The target is a bacterial flagellin N-methylase, or possibly one domain of it. Its binding site combines glycine-rich loop backbone, aromatic side chains and several glutamates.

Target sequence: MSDMIKKDGYDYKFNPLACQTCQAKCCTGESGYIYVNASEIEAIAAFCTLSAEDFTKKYLFKNGYKYSIKERKVQESYECAFYDRASNGCLIYDVRPQQCKTFPFWDYFKTRVDELKLECPGVVDAI

Starting minibinder, 76 residues: NNLSLAEKRRIIARIMAAMREPKPAVFDRLIDDLMREFRVSDEDVIDAALEMGPDQEALVQWLYMLRRRRRRRARR

Computed backbone of the complex, before any changes:
């Protein structure tokens, strides 16, 4: 039996096992910026064993009126500062920002599943 | 950027109205129109929208995907 994740109101399902073989498409590629609020900063900083101040200096930059996670430019693309190439995963997965936690079940994708499938190989049609 | 508060409010209002569009191209054309009308960059439009807009996941999601689409096109 598959361990597919579903959410009411969405016409697709998500296979989280795909993340184990995914080349981190949600953490790499084009810069889209992952925004974090104050409570997320506190939680992630604690996970990293850093003060909120030190965490902000090390991992965040202010993009407009919001804090965003720093990225590394790798040739023609970008990587999230928390992407770990060795494990091909997120170093802060358990405390990742809400933007990442709710992915791929964003309101944006309810009517744009074709675009979502380009971003996430774990997405399959519900029917 | 040189956008007034009133201009930023007009930008976010038009973006929020367009967020019902299922096709990304329609939304992307709006962004191009705003850039031309207000003579600013796409980053200026996005920043204004994030500044003036509601603290909503939906707005962030739309602008995240917009930025990624525009960067992909710029690489070609």
């Amino acid at each position: 039996m598959s361990d597919m994740i579903k959410k009411d109101g969405y016409d697709y399902k998500f296979n989280p096992l795909a993340c184990q073989t995914c080349q981190a498409k949600c953490c790499t590629g084009e810069s889209g910026y992952i925004y974090v609020n104050a409570s997320e900063i506190e939680a992630i900083a604690a996970f990293c064993t850093l003060s909120a101040e030190d965490f902000t200096k090390k991992y965040l930059f202010k993009n407009g009126y919001k804090y965003s996670i720093k990225e590394r430019k790798v040739q023609e693309s970008y990587e999230c500062a928390f992407y770990d190439r060795a494990s091909n995963g997120c170093l802060i997965y358990d405390v990742r920002p809400q933007q990442c936690k709710t992915f791929p079940f964003w309101d944006y994708f309810k009517t744009r599943v074709d675009e979502l499938k380009l971003e996430c190989p774990g997405v399959v049609d519900a029917i | 950027n040189n956008l007034s508060l009133a201009e930023k409010r007009r930008i976010i209002a038009r973006i929020m109205a367009a967020m019902r569009e299922p096709k990304p191209a329609v939304f992307d054309r709006l962004i191009d129109d705003l850039m031309r009308e207000f003579r600013v960059s796409d980053e200026d439009v996005i920043d204004a929208a994030l500044e003036m807009g509601p603290d909503q996941e939906a707005l962030v999601q739309w602008l995240y995907m917009l930025r990624r689409r525009r960067r992909r096109r710029a690489r070609r």

The structures here are computed, so every effect on binding is a prediction rather than a measurement. Each trial mutates the working design, the best binder so far, and is compared with it.

## Trial 1: Position 67

What does proline in place of Arg67 do to the binder's fourth helix?

Prediction: The mutation is disfavored by the calculation and is dropped. Arg67 lies against the target's Ser31, Gly32 and Tyr33 and hydrogen-bonds to the Gly32 backbone. The variant has no reliable bound structure, perhaps because proline disrupts the helix.

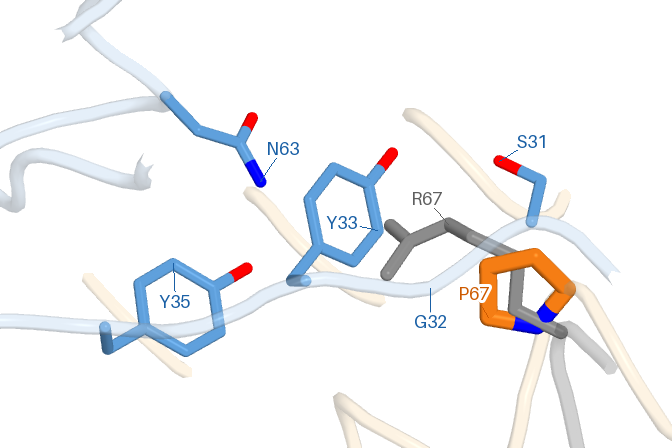
Proline (orange) in place of Arg67 (gray), with target residues including Ser31, Gly32 and Tyr33 in blue. Dashes in these pictures mark polar contacts in a single prediction; the text counts only contacts that most of the models share.

## Trial 2: Position 60

How does aspartate in place of Val60 fare, earlier in that helix?

Prediction: It is expected to give a much weaker binder. Val60 rests on the target's Tyr35, while the variant cannot be placed with confidence. Burying a charge against that ring is probably costly, and valine stays.

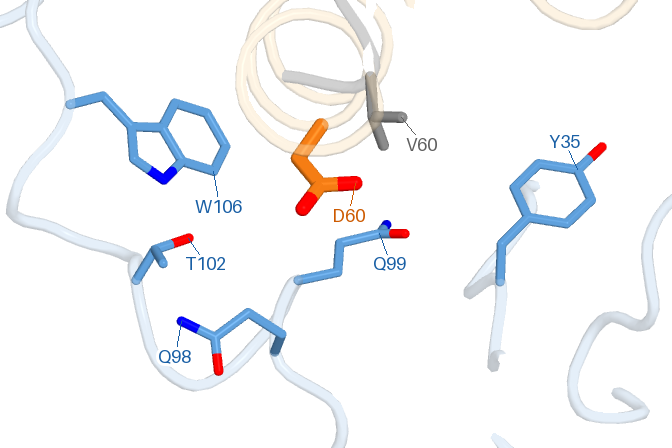
Aspartate in place of Val60, near the target's Tyr35 and Trp106.

## Trial 3: Positions 51, 57, 62 and 75

What follows from leucine in place of Glu51, alanine in place of Glu57, tyrosine in place of Trp62 and asparagine in place of Arg75?

Prediction: The modelled interface deteriorates sharply, and none is kept. Both glutamates only graze the target, but Trp62 contacts its Tyr108 and Arg112, and Arg75 forms a salt bridge with its Glu30. Losing that charge pair may matter, though the variant's contacts are uncertain and no mutation is isolated.

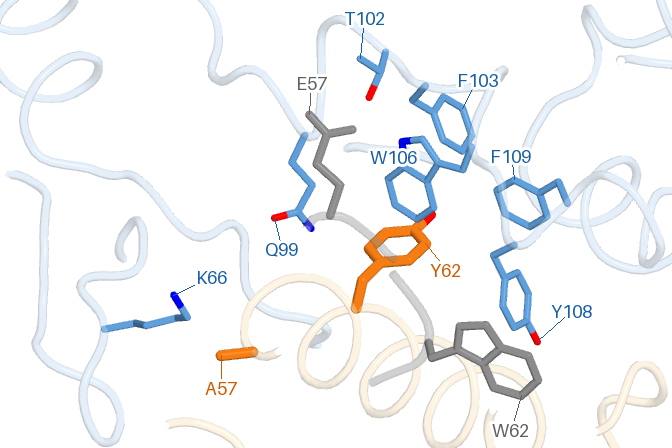
Tyrosine in place of Trp62 and alanine in place of Glu57, overlaid on the earlier pose near the target's Trp106 and Tyr108.

## Trial 4: Position 62

What about phenylalanine in place of Trp62, alone?

Prediction: This is predicted to diminish binding, so tryptophan remains. Its contacts with the target's Tyr108 and Arg112 give way to an uncertain arrangement. An aromatic ring alone seems insufficient at this fourth-helix position.

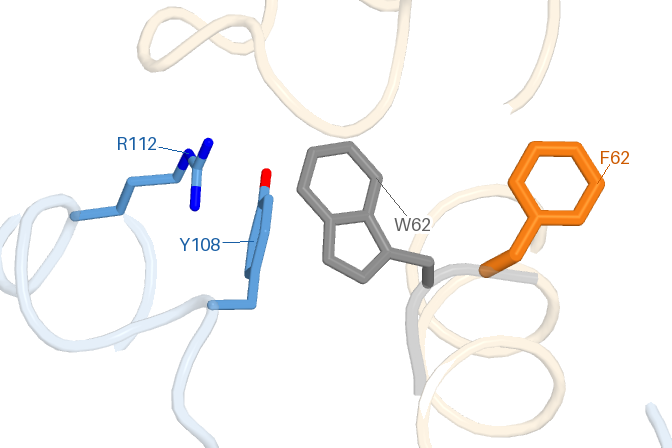
Phenylalanine in place of Trp62, beside the target's Tyr108 and Arg112.

## Trial 5: Positions 64, 71, 72 and 75

How does the fourth helix respond to tryptophan in place of Tyr64, leucine in place of both Arg71 and Arg75, and valine in place of Arg72?

Prediction: The calculation strongly disfavors the set, which is discarded. Tyr64 sits among the target's Gly32, Tyr33, Ile34 and Trp106, while the arginines surround its Glu30 and reach its Glu119. No convincing complex emerges, plausibly because hydrophobic side chains cannot pair with those acids, although the larger ring could also interfere.

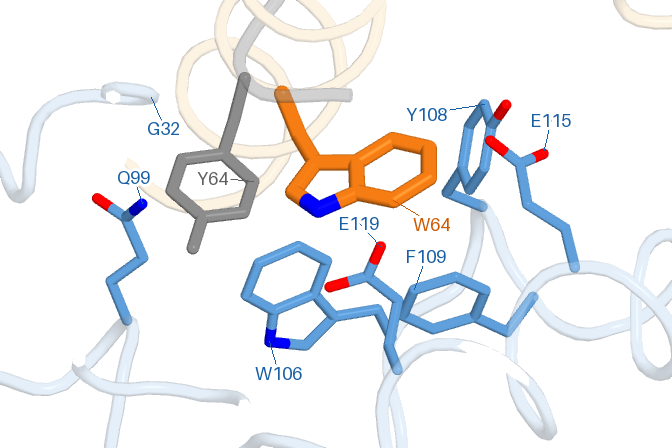
Tryptophan in place of Tyr64, overlaid on the earlier pose near the target's Gly32 and Trp106.

## Trial 6: Position 71

What happens with threonine in place of Arg71?

Prediction: The modelled interface improves greatly, and Thr71 joins the working design. Arginine leaned on the target's Glu30. Threonine keeps that contact, adds the target's Ser31 and Tyr78, and hydrogen-bonds to the Ser31 backbone, suggesting that a short polar side chain fits this loop. Nearby, binder Arg68 gains a salt bridge to target Glu30.

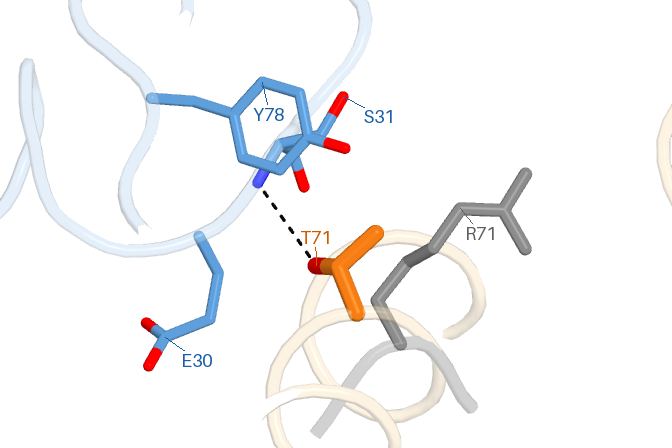
Threonine in place of Arg71, with the target's Glu30, Ser31 and Tyr78.

## Trial 7: Position 64

What is the effect of valine in place of Tyr64?

Prediction: Computed binding is about the same, and tyrosine stays. Valine still touches the target's Trp106 but trades its Gly32 and Ile34 for Tyr33 and Tyr35. Gains elsewhere, around the target's Asn63 and Lys66, may offset losses such as binder Thr71's hydrogen bond.

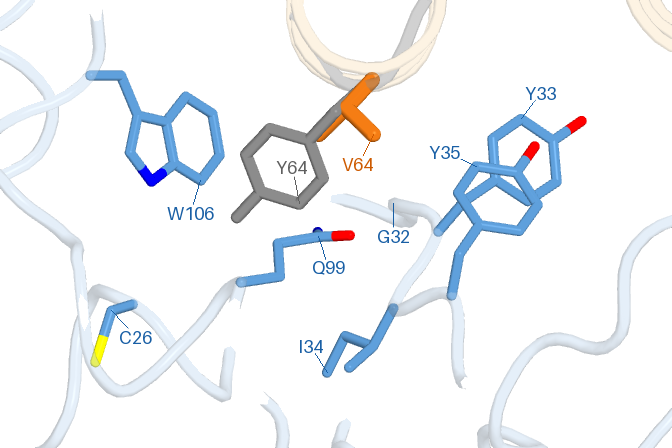
Valine in place of Tyr64, among the target's Tyr33, Tyr35 and Trp106.

## Trial 8: Positions 47, 56, 60 and 62

What comes of asparagine in place of Asp47, leucine in place of Gln56, phenylalanine in place of Val60 and histidine in place of Trp62?

Prediction: The variant is expected to be a far weaker binder and is set aside. Asp47 had hydrogen-bonded to the target's Gly64 backbone, Val60 and Trp62 met target tyrosines, and Gln56 had no regular partner. Phenylalanine might crowd the target's Tyr35, but without a dependable structure that is speculation.

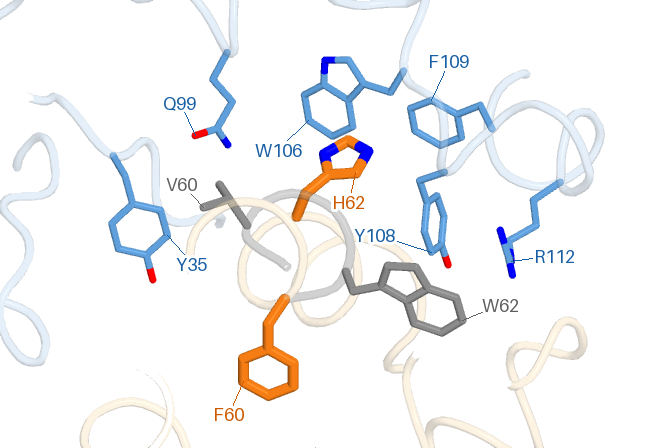
Histidine in place of Trp62 and phenylalanine in place of Val60, overlaid on the earlier pose near the target's Tyr35 and Tyr108.

## Trial 9: Position 71

How does tyrosine in place of Thr71 compare?

Prediction: It is predicted to diminish binding greatly, so threonine is retained. Threonine's fit against the target's Glu30, Ser31 and Tyr78 has no clear counterpart in the variant. Both side chains carry a hydroxyl, but tyrosine's sits beyond a rigid ring that is probably too bulky here.

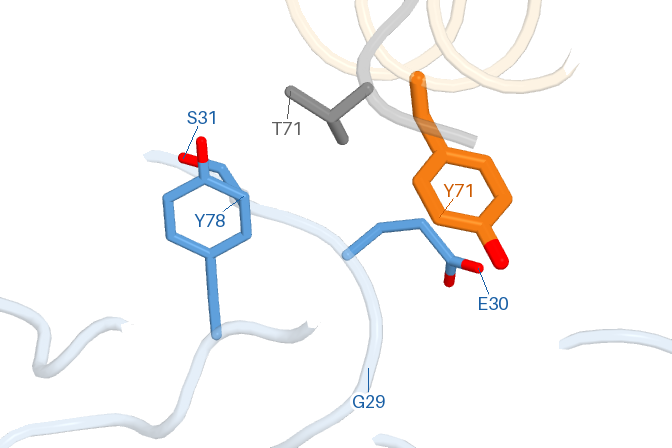
Tyrosine in place of Thr71, overlaid on the earlier pose beside the target's Glu30, Ser31 and Tyr78.

## Trial 10: Position 65

What does asparagine in place of Met65 do, midway along the fourth helix?

Prediction: The mutation is heavily disfavored by the calculation, and methionine stays. Met65 nestles among the target's Tyr108, Phe109, Glu115 and Glu119. The variant's placement is unresolved, and the shorter, polar asparagine likely cannot fill that partly aromatic space.

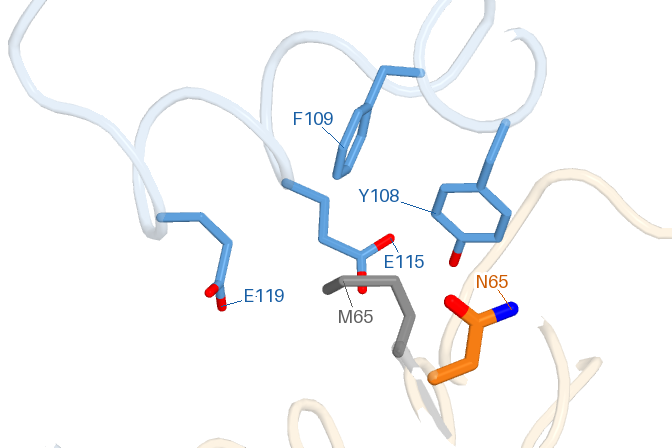
Asparagine in place of Met65, overlaid on the earlier pose near the target's Tyr108 and Phe109.

## Trial 11: Positions 50, 51, 67 and 68

What about glutamate in place of Leu50, aspartate in place of Glu51, threonine in place of Arg67 and lysine in place of Arg68?

Prediction: The modelled interface deteriorates severely, and none carries forward. Leu50 and Glu51 had covered the target's Tyr35, Tyr65 and Lys66, and Arg67 its Ser31 and Tyr33. Arg68 bridged the target's Glu30 and Glu119 while hydrogen-bonding to loop backbone. Lysine probably cannot reproduce that network, but no trustworthy structure shows which loss matters.

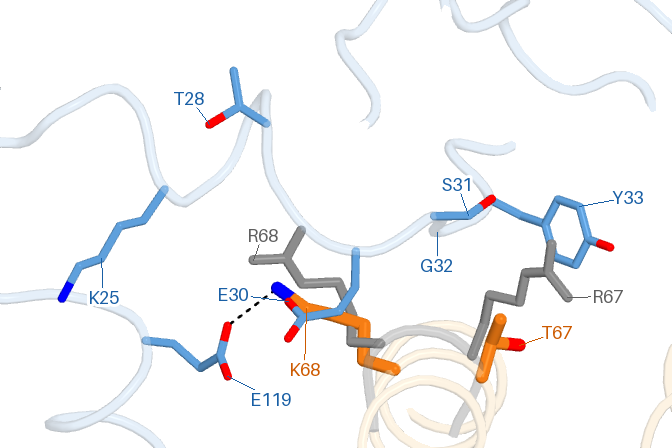
Lysine in place of Arg68 and threonine in place of Arg67, with the target's Glu30, Ser31 and Glu119.

## Trial 12: Positions 47, 62, 66 and 76

What results from alanine in place of Asp47, histidine in place of Trp62, tryptophan in place of Leu66 and glutamine in place of Arg76?

Prediction: The combination is favored by the calculation, and all four enter the working design. His62 keeps tryptophan's contact with the target's Tyr108 and now hydrogen-bonds to its Arg112. Ala47 gives up the bond to target Gly64, while positions 66 and 76 lack lasting contacts before and after. No single mutation can take the credit.

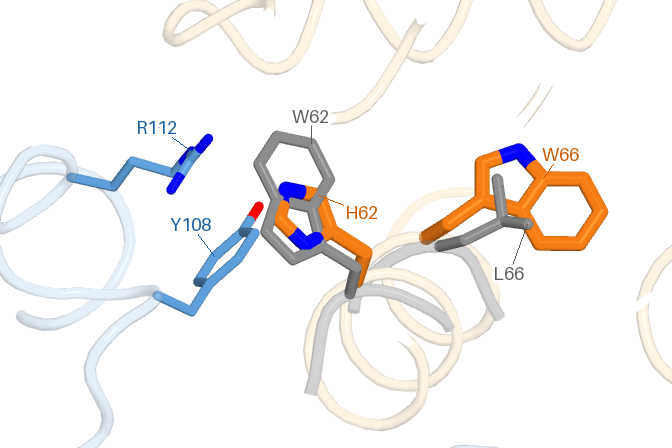
Histidine in place of Trp62 and tryptophan in place of Leu66, with the target's Tyr108 and Arg112.

## Trial 13: Positions 60, 62, 66 and 71

How do proline in place of Val60, leucine in place of His62, tyrosine in place of Trp66 and glutamate in place of Thr71 fare together?

Prediction: A much weaker binder is expected, so the working design stands. No credible complex forms, leaving several possible causes. Proline may distort the helix beside the target's Tyr35, leucine's side chain cannot hydrogen-bond to target Arg112, and glutamate may repel target Glu30.

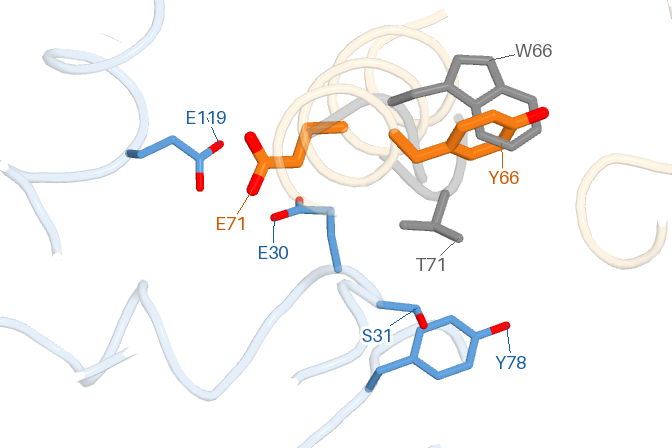
Glutamate in place of Thr71 and tyrosine in place of Trp66, overlaid on the earlier pose near the target's Glu30 and Tyr78.

## Trial 14: Position 21

What does glutamine in place of Glu21 change in a binder loop?

Prediction: Modelled binding is essentially unchanged, and glutamate stays. Both residues hydrogen-bond to the target's Arg112 through their backbone, which may explain why the charge matters little.

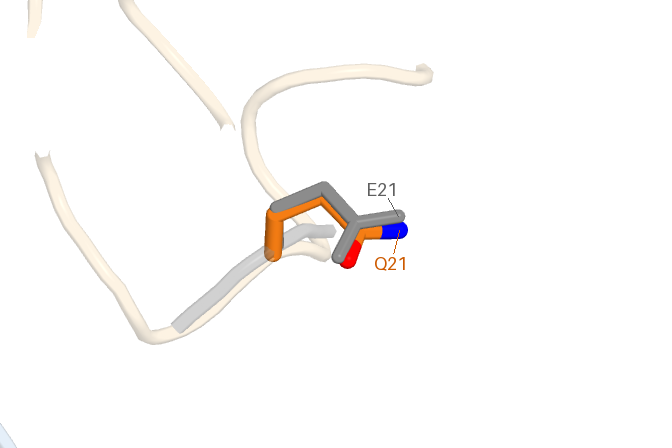
Glutamine in place of Glu21, with no target residue near enough to draw.

## Trial 15: Position 53

What happens with isoleucine in place of Gly53, in the loop before the fourth helix?

Prediction: It is predicted to boost binding and is carried forward. Neither residue consistently touches the target, so direct contacts do not explain this. Elsewhere, binder Met19, Gln56 and Leu63 gain contacts with target Arg112, Lys66 and Tyr35, respectively, while others disappear, including binder Asp55's salt bridge. A stiffer loop may subtly reseat the helices.

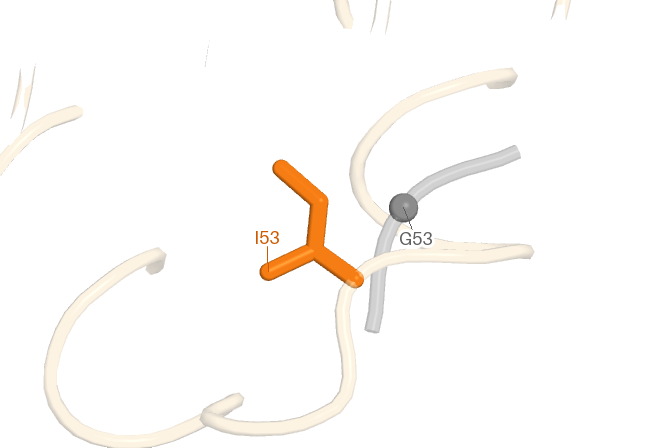
Isoleucine in place of Gly53, with no target residue in drawing range.

## Trial 16: Position 67

How does lysine in place of Arg67 compare?

Prediction: The calculation rates the two about equally, and arginine remains. Lysine still lies along the target's Ser31, Gly32 and Tyr33 but lacks the hydrogen bond to Ser31. A long, positively charged side chain appears sufficient.

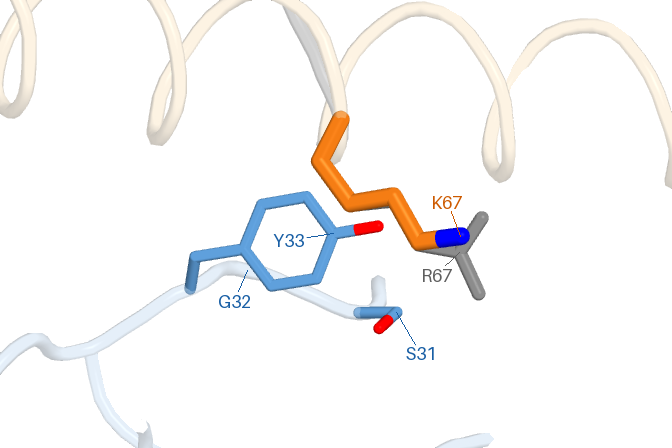
Lysine in place of Arg67, beside the target's Ser31, Gly32 and Tyr33.

## Trial 17: Position 51

What does methionine in place of Glu51 do in the third helix?

Prediction: Expected binding holds level, and the mutation is not adopted. Methionine settles against the target's Tyr65, which glutamate only brushed, but binder Leu50 loses contact with target Asn63. The two effects may cancel.

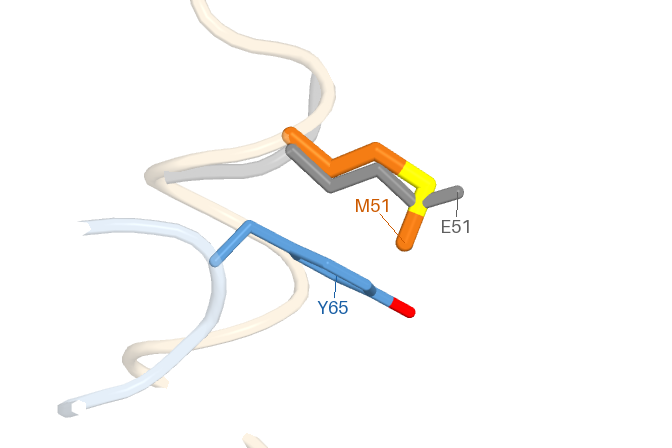
Methionine in place of Glu51, beside the target's Tyr65.

## What this target wants

The best design in the series comes from trial 15 and is predicted to bind far better than the start. It carries Ala47, Ile53, His62, Trp66, Thr71 and Gln76.

Final sequence: NNLSLAEKRRIIARIMAAMREPKPAVFDRLIDDLMREFRVSDEDVIAAALEMIPDQEALVQHLYMWRRRRTRRARQ

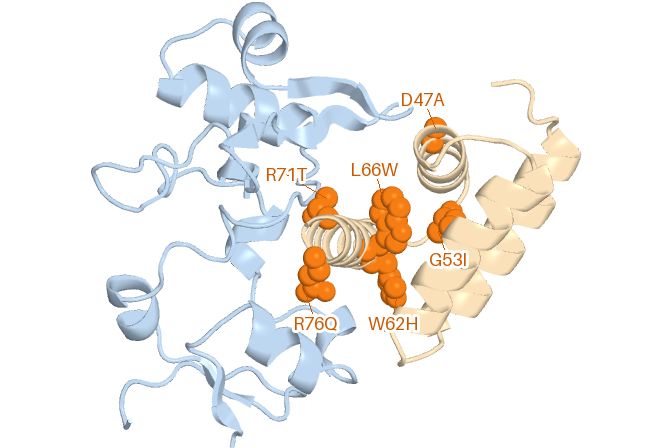
The final complex, with the target pale blue, the binder pale orange and side chains that differ from the start as orange spheres.

The predictions favor an interface carried by the binder's fourth helix. Hydrophobic Val60 and Met65 meet the target's aromatic residues, supported by Leu50 from the third helix, while arginines at 68, 69, 72 and 75 pair with target glutamates. Position 71 does best with small, polar threonine, and position 67 accepts arginine or lysine. Histidine at 62 belongs to the best combination, though it is never tested alone. Isoleucine is preferred to glycine at 53, and positions 21, 51 and 64 each tolerate a substitution.

The predictions argue against proline in the binding helix, a negative charge at 60, phenylalanine at 62, a short polar residue at 65 and a bulky ring at 71. Replacing the glutamate-paired arginines also looks risky, although that evidence comes only from combined mutations.